The starting design is an antibody Fv modelled against a DUF4349 domain-containing protein from Geodermatophilaceae.

Target sequence: MKRVLPWLAAALVAGTGILFLRAELMTVDIPQPEGSYTDVVLAVSIREDEAVREEMTRGLVSNCRLLVNADVVEDSFAAVDEGVFSFRLRPGLDEFDRRELEGCLRDTKVQHLLADVRRLETVTPQDAGSPP

Starting design: VH: EVQLVQSGAEVKKPGSSVKVSCKASGYTFRIYGISWVRQAPGQGLEWMGEISLLFDGTYYAQKFQGRVTITADESTSTAYMELSSLRSEDTAVYYCARGFFLSPYFEYWGQGTLVTVSS VL: NFMLTQPHSVSESPGKTVTISCTRSSGRIRKNLLQWYQQRPGSAPTTVIYRGNKRPSGVPDRFSGSIDSSSNSASLTISGLKTEDEADYYCQSADVTEKITVFGGGTKLTVL

A model of the two together, with the target as the first chain:
């Protein structure tokens, strides 16, 4: 009993230290390769006509993009189906920024607009250069 | 040409309210919000709140929660900021600016409205 | 809620370089959420840097911005100082989730 208690305390201290270091490392911005990009597909739902849905979706994307170190590629935003929009971001997002963007797009309070992130995929020049 | 034109200077007594208008032109009013920013004499810029018609939301700085009311009339493309229970420290120039969350910086500002609170 | 802390004043001679800091108290500082405004007496502010390091049209390239994630801060750097650069400078950022915007306390730049 006595010998187990000091080891449990040491394990807790070590475990806490590891979790803290991982949290610190995961908050550091990682530069992404030039030529990388992230493709996003959103399905949005709201009782409005398609033009209003598009305006609201562009606004949501413009708002949430502020959390990441990327910009929407000019002319990449398009309706690909009724209530479904796609766009491309450059440079490509790392794992941390993808989670931040997805959370913002899904959880931002926009009246009755519901957004479902159907695709969120980063492509690097190495991946893009692979033959089919 | 984007323009934001504010109502004229006001002199108010402590405990009263003031309502400043900001008429927008040169863009689709519904799409962009309007922020309100004040600056007391010799002091810094202080964001008060923003109304967004597109997201149907009104957002306030905690300091002003409960004293400020921001509204808009889409038919006249005009935003309003009303500050109640005025105190002498509310003496400031009040600016409107085209909203931040759809333009990632305050590019267009009104000319400012001086509100003086004195007994 | 978060705060942006700036030095109250800085001064430097014409032709020299000055750096104005902006430190965010909580939450991660983000390049796309960081702007710098210049304000001369009696005028509305004007933007000199947006999205951390970008210049609006008409702003000279001697104005530059940077982010330091390790200190959770941003910097505005003005090189080749001119007397016309004498103004108040504000950083600005936001909390996208709570939809609030915050200005720094401002820095008075004096060009001696």
């Amino acid at each position: 009993m006595k010998r187990v208690l000091p080891w449990l305390a040491a394990a807790l201290v070590a475990g806490t230290g590891i979790l803290f270091l991982r949290a610190e490392l995961m908050t550091v911005d990682i530069p992404q390769p030039e030529g990388s990009y992230t493709d996003v597909v959103l399905a949005v739902s709201i009782r409005e006509d398609e033009a209003v849905r598009e305006e609201m979706t562009r606004g949501l994307v413009s708002n949430c993009r502020l959390l990441v170190n990327a910009d929407v590629v000019e002319d990449s935003f398009a309706a690909v189906d009724e209530g479904v929009f796609s766009f491309r971001l450059r440079p490509g997002l790392d794992e941390f920024d993808r989670r931040e963007l997805e959370g913002c797009l899904r959880d931002t309070k926009v009246q009755h607009l519901l957004a479902d992130v159907r695709r969120l995929e980063t492509v690097t020049p190495q991946d893009a250069g692979s033959p089919p | 040409e984007v323009q934001l034109v504010q109502s004229g200077a006001e002199v108010k007594k402590p405990g009263s309210s003031v309502k400043v208008s900001c008429k927008a032109s040169g863009y689709t009013f519904r799409i962009y919000g309007i922020s309100w920013v004040r600056q007391a004499p010799g002091q810094g810029l202080e964001w008060m709140g923003e109304i967004s018609l597109l997201f149907d939301g009104t957002y306030y700085a905690q300091k002003f929660q409960g004293r400020v009311t921001i509204t808009a009339d889409e038919s006249t493309s005009t935003a309003y900021m009303e500050l109640s229970s005025l105190r002498s420290e509310d003496t400031a120039v009040y600016y409107c600016a085209r909203g931040f969350f759809l333009s990632p910086y305050f590019e267009y500002w009104g000319q400012g409205t001086l509100v003086t609170v004195s007994s | 809620n978060f705060m942006l802390t700036q030095p109250h004043s800085v001064s430097e001679s014409p032709g020299k370089t000055v750096t104005i800091s902006c430190t965010r108290s909580s939450g991660r500082i983000r390049k796309n959420l960081l702007q710098w405004y210049q304000q001369r007496p009696g005028s509305a502010p004007t933007t000199v840097i947006y999205r951390g390091n970008k210049r609006p049209s008409g702003v000279p390239d001697r104005f530059s911005g940077s982010i330091d994630s390790s200190s959770n801060s941003a910097s505005l750097t003005i090189s080749g100082l001119k007397t016309e650069d004498e103004a108040d400078y504000y950083c600005q950022s936001a909390d996208v989730t709570e939809k609030i915007t915050v200005f720094g306390g401002g820095t008075k730049l004096t060009v001696l």

Binder residues carry H: or L: for the heavy or light chain, target residues have no prefix, and numbering is sequential along each chain. Every structure and binding outcome described here is computed rather than measured.

On the heavy side, H:I31 lies against E55, H:L54 against E55 and M56, and H:F55 against G59, L60 and V110. The target's helical L66 is flanked by H:F100, L:N32 and L:L33, while L:V96 rests on N63 and L67. In CDR-L1, L:R28 pairs with D29, and L:R30 with D29, D97 and E100. CDR-L2 forms salt bridges with D71. This design is the current lead until a candidate improves on it.

What happens when L:R30N puts an asparagine into CDR-L1? Predicted affinity decreases. The arginine forms salt bridges with D29, D97 and E100, lies against L67 and hydrogen-bonds to its backbone. With asparagine, the binder cannot be placed reliably, so the new contacts are unknown. A short, neutral amide probably lacks both the reach and the charge that this acidic cluster calls for, and L:R30 stays.

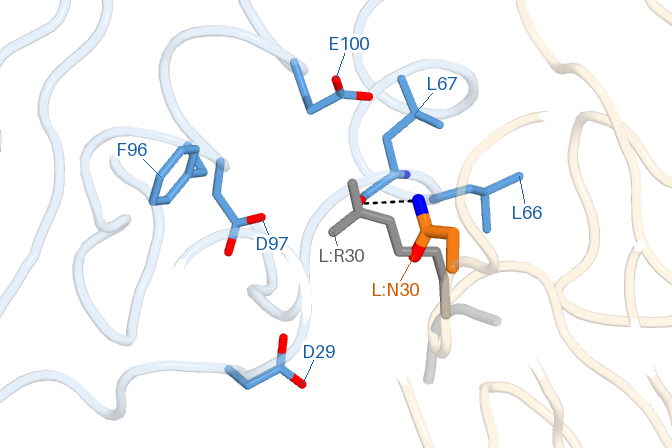
L:R30N is shown with the old side chain in gray, the new one in orange, and target residues including D29, L67, D97 and E100 in blue. Here and below, any dashes link polar atoms that lie close in one sampled model; a bond that most other predictions lack is treated as absent in the text.

How does the same substitution fare nearby, as L:R28N? Predicted binding is reduced, and the edit is dropped. L:R28 lies along T27 and F96, hydrogen-bonds to the T27 backbone and pairs with D29. The candidate's pose is uncertain, but asparagine would plausibly give up both the charge pairing and the packing surface of a long side chain.

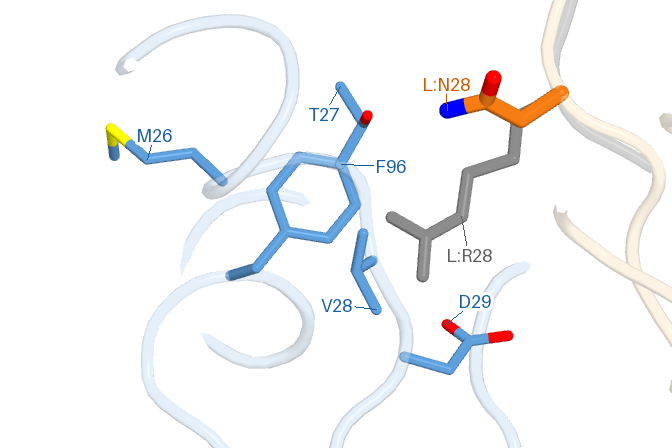
L:R28N is laid onto the earlier design's pose, near T27, D29 and F96.

What does H:I31K do in CDR-H1? Predicted affinity increases, making this candidate the current lead. Isoleucine touches E55, whereas lysine holds no steady contact with the target. Elsewhere, a salt bridge appears between L:E98 and K109. A positive charge in the vicinity of E55 might help, but the local contacts do not explain the gain.

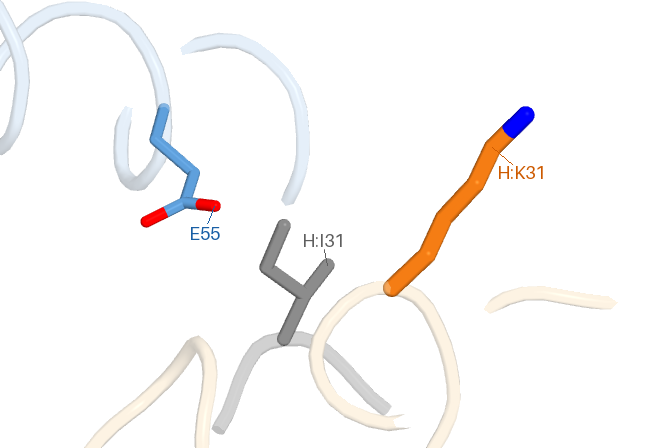
H:I31K is shown beside the target's E55.

How does CDR-H3 respond to H:P104L? The edit is predicted to destabilize the complex severely and is set aside. The proline has no lasting contact with the target, and the leucine candidate yields no trustworthy pose, so contacts offer no explanation. Because proline restricts its own backbone, one possibility is that it holds the loop in a useful shape.

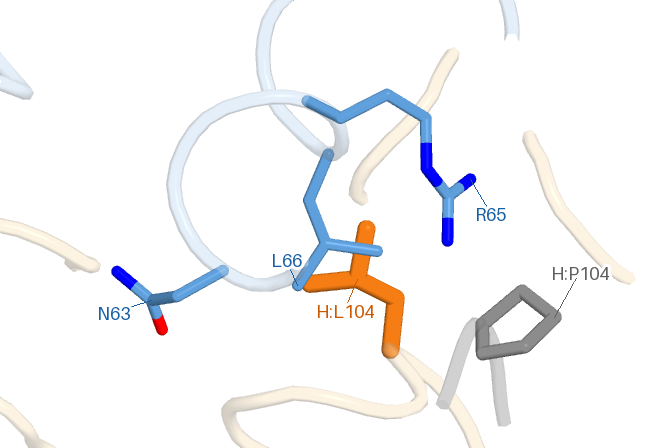
H:P104L is superimposed on the earlier design's pose, with N63, R65 and L66.

And what of valine at that position, H:P104V? Predicted affinity decreases, so proline is kept. Unlike proline, valine reaches L66. Elsewhere, L:R28 gains packing against T27, and the bridge from L:E98 to K109 is lost. Taken with the leucine result, this suggests that proline's effect on the loop is worth more than an added hydrophobic contact.

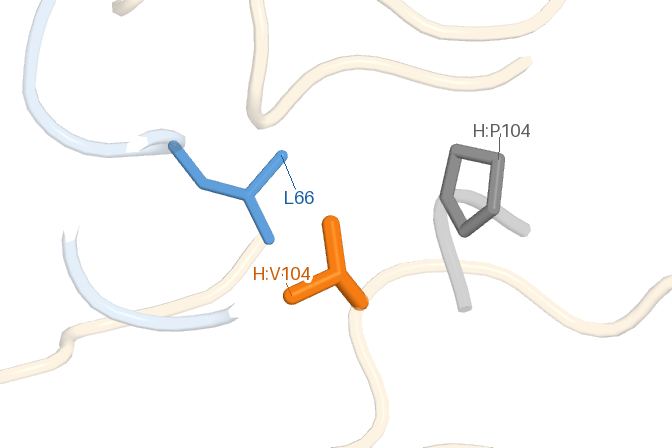
H:P104V is shown near L66, with the old binder laid onto the new pose.

What follows from H:L54H in CDR-H2? Predicted binding is reduced, and leucine stays. Leucine sits against E55 and M56 on a target helix, while histidine contacts V110 instead. Its neighbor H:F55 leaves G59 and L60 and picks up T108, and a salt bridge from H:R30 to E55 disappears. The rigid, more polar ring seems to fit poorly against the helix, drawing the loop toward another part of the target.

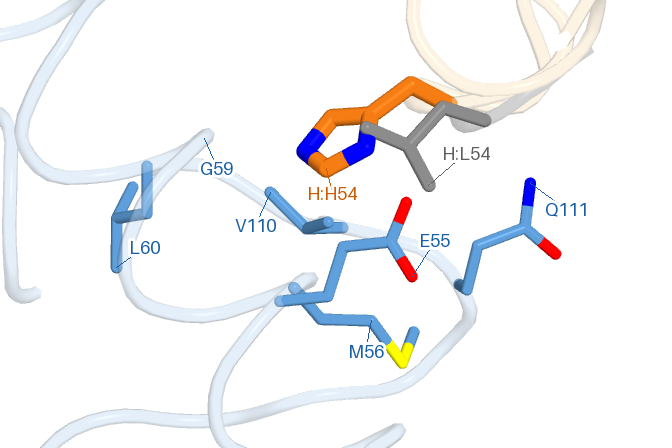
H:L54H is shown with E55, M56, G59, L60 and V110, the old binder laid onto the new pose.

What is the effect of an aromatic ring in CDR-L3, through L:V96Y? Predicted affinity decreases sharply, and the edit is discarded. In the current lead, valine nestles against N63, L66 and L67. No dependable placement emerges for the tyrosine candidate. A likely reason is that this helical surface leaves room for a compact hydrophobic group but not for a long phenolic one.

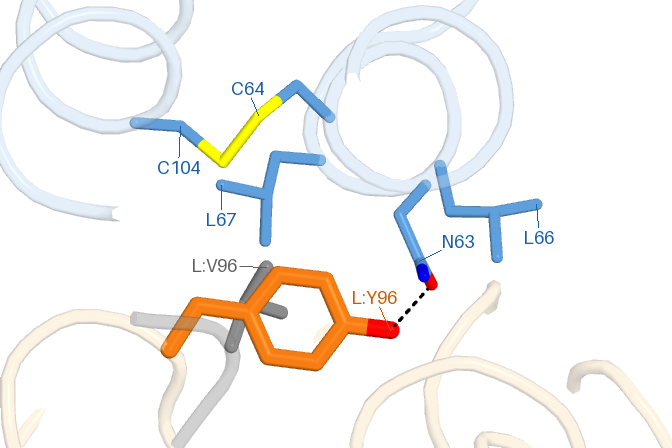
L:V96Y is shown among N63, C64, L66, L67 and C104.

One residue along, how does L:T97I compare? It is predicted to stabilize the complex and joins H:I31K in the current lead. Threonine's contact is a backbone-to-backbone hydrogen bond with K109. Isoleucine keeps that bond and adds packing against C104 and D107. Nearby, the L:V96 backbone and L:K99 gain hydrogen bonds to T108, although L:V96 lets go of N63. The larger nonpolar side chain appears to cover surface that threonine leaves unused, without disturbing the backbone pairing.

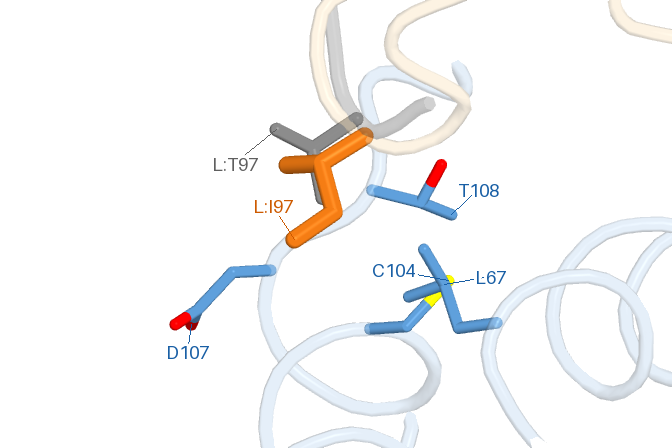
L:T97I is shown with L67, C104, D107 and T108.

What if L:V96G removes the neighboring side chain altogether? Predicted binding is greatly reduced, so valine remains. Valine contacts L66 and L67 and bonds to T108 through its backbone, whereas glycine only grazes L67. The binder also shifts: H:L54 loses E55 and M56, and H:F55 trades G59 for N63 and T108. Since both tyrosine and glycine are costly, valine may serve as a spacer whose size helps seat the whole Fv.

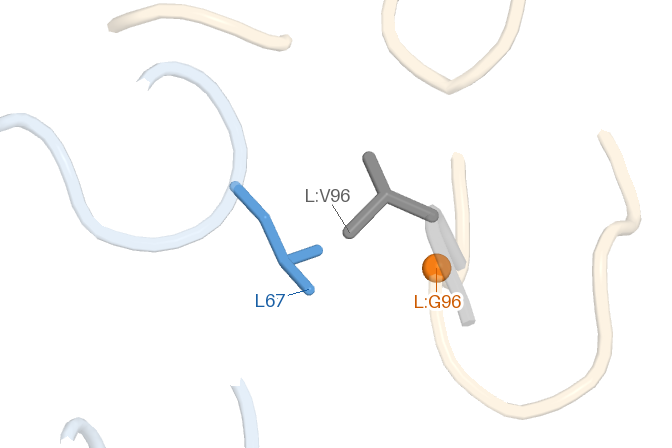
L:V96G is shown beside L67, with the old binder superimposed on the new pose.

Does L:N32K in CDR-L1 make a difference? Predicted binding is essentially unchanged, and the current lead stands. Asparagine touches L66 and hydrogen-bonds to the V68 backbone. Lysine lies along L66, N69 and A70 and forms a salt bridge with D71, while its backbone and that of L:K31 bond to N69. However, it also brings positive charge close to R65, L:V96 loses L67, and L:K99 loses its bond to T108. The gains and costs apparently cancel.

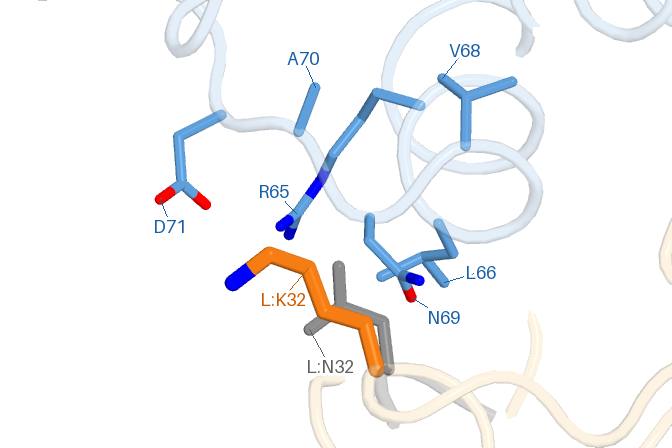
L:N32K is shown with R65, L66, V68, N69, A70 and D71.

How does an aspartate fare in CDR-H2, as H:L54D? It is predicted to destabilize the complex strongly and is not kept. Leucine rests on E55 and M56, but the aspartate candidate has no reliable pose to compare. Its carboxylate would presumably sit near that of E55, adding repulsion to the cost of shielding a charge from water.

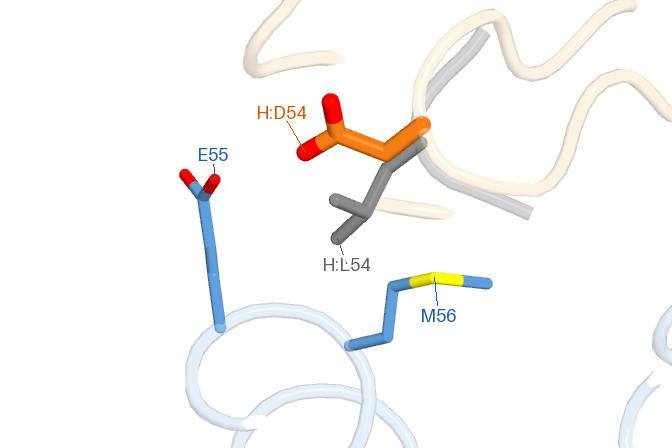
H:L54D is laid onto the earlier design's pose, beside E55 and M56.

What comes of exchanging a ring for a branched chain with H:F55L? Predicted affinity decreases steeply, and phenylalanine is retained. The ring spans G59, L60 and V110, while leucine reaches only G59. H:L54 gains G59 but loses M56, and L:V96 regains N63. Hydrogen bonds from H:Y59 to the K109 backbone and from L:R30 to the L67 backbone vanish. Glycine leaves a shallow hollow on a helix, and a broad ring probably covers it while also reaching the V110 loop, which leucine does not manage.

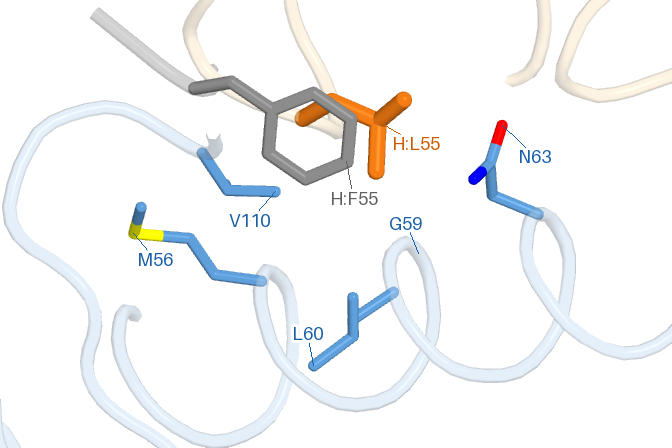
H:F55L is shown among M56, G59, L60, N63 and V110.

Back in CDR-L1, what does L:L33S bring? Predicted binding is reduced, so leucine stays. It packs against L66, which serine scarcely reaches. New contacts form between H:D56 and Q111, L:K31 and N69, and L:N32 and A70. Against that, H:Y59, L:V96 and L:I97 lose their hydrogen bonds to the loop carrying T108 and K109. Hydrophobic cover on L66 thus seems to support contacts well beyond this position.

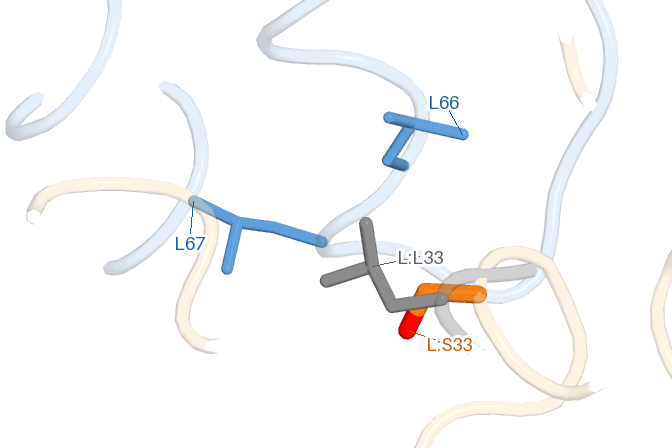
L:L33S is shown next to L66 and L67.

How does tyrosine do at the adjacent position, in L:N32Y? Predicted binding is improved, and the edit enters the current lead. Asparagine's bond to the V68 backbone goes, but tyrosine keeps the L66 contact, spreads over N69, A70 and D71, and hydrogen-bonds to D71. Its backbone and that of L:K31 bond to N69, while L:V96 loses its bond to T108. Tyrosine covers much the same ground as lysine, and its advantage may be that it engages D71 without placing a positive charge beside R65.

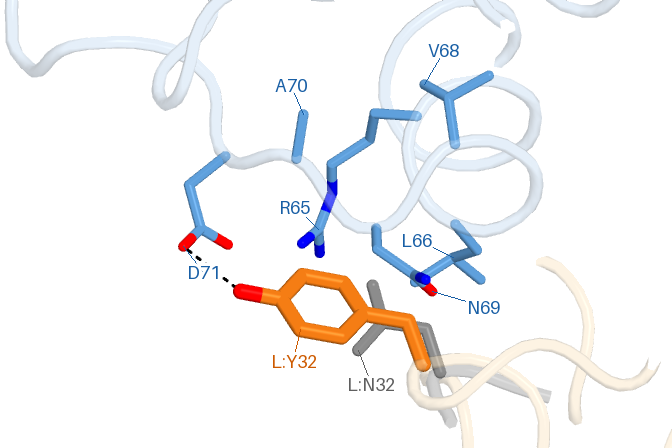
L:N32Y is shown with R65, L66, V68, N69, A70 and D71.

What happens if H:K31I now restores the starting residue in CDR-H1? Predicted affinity stays about the same, and lysine is kept. Neither side chain has a persistent target contact in this background. The earlier benefit of lysine may therefore depend on the rest of the design, or reflect variability in the predictions.

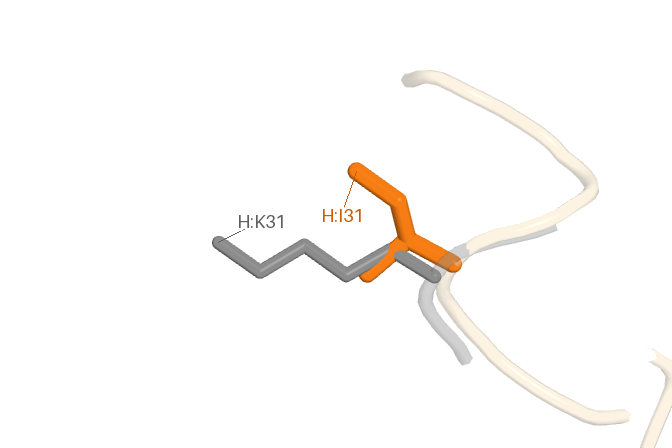
H:K31I is shown with no target residue close enough to be drawn.

What does threonine do in CDR-H2, as H:L54T? Predicted binding is roughly unchanged, leaving the current lead in place. Threonine keeps leucine's contact with E55 but not the one with M56, which suggests that the latter is dispensable. Set beside histidine and aspartate, the result points to a site that accepts a modest, uncharged side chain even if it is somewhat polar.

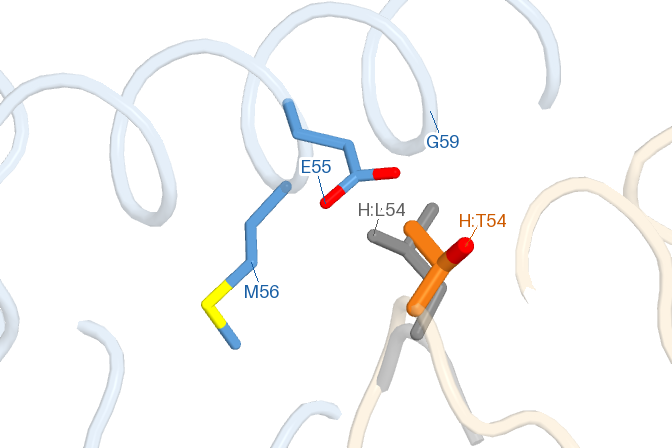
H:L54T is shown near E55, M56 and G59.

The best design overall is H:I31K + L:N32Y + L:T97I. Its predicted binding is greatly improved over the start, and its interface is modelled with confidence.

Final design: VH: EVQLVQSGAEVKKPGSSVKVSCKASGYTFRKYGISWVRQAPGQGLEWMGEISLLFDGTYYAQKFQGRVTITADESTSTAYMELSSLRSEDTAVYYCARGFFLSPYFEYWGQGTLVTVSS VL: NFMLTQPHSVSESPGKTVTISCTRSSGRIRKYLLQWYQQRPGSAPTTVIYRGNKRPSGVPDRFSGSIDSSSNSASLTISGLKTEDEADYYCQSADVIEKITVFGGGTKLTVL

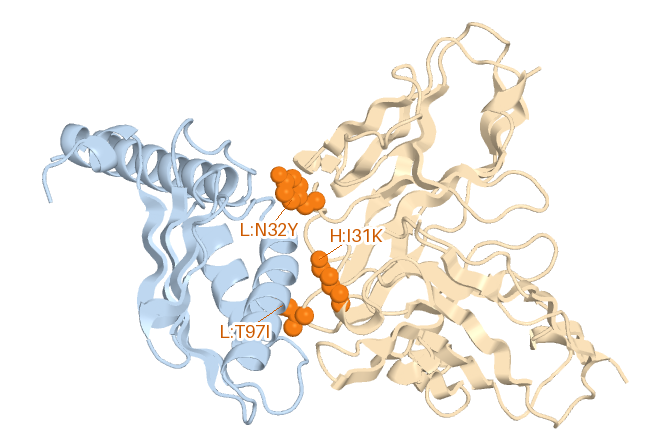
The whole final complex is shown with the target in pale blue, the binder in pale orange and the side chains that differ from the start as orange spheres.

For this target, the predictions favor a binder that covers the helical surface from E55 to L67 with well-fitted nonpolar side chains. That means an aromatic ring at H:55, a leucine at L:33, a compact valine at L:96, and an uncharged residue such as leucine or threonine at H:54. L:V96 matters in the candidates that test it, although it is not among the final design's steady contacts. Around that surface, the predictions favor arginines at L:28 and L:30, near F96 and the acidic D29, D97 and E100. They also favor tyrosine at L:32 reaching D71, and isoleucine at L:97 against C104 and D107 with its backbone paired to K109. Proline is preferred at H:104, probably for loop shape, while H:31 accepts lysine or isoleucine in the final background.

The changes to avoid, by the same predictions, are aspartate or histidine facing E55, asparagine in place of either of those arginines, and smaller side chains at H:55 or L:33. A bulky ring or no side chain at L:96 is especially costly, and replacing the CDR-H3 proline is disfavored even when it adds a contact.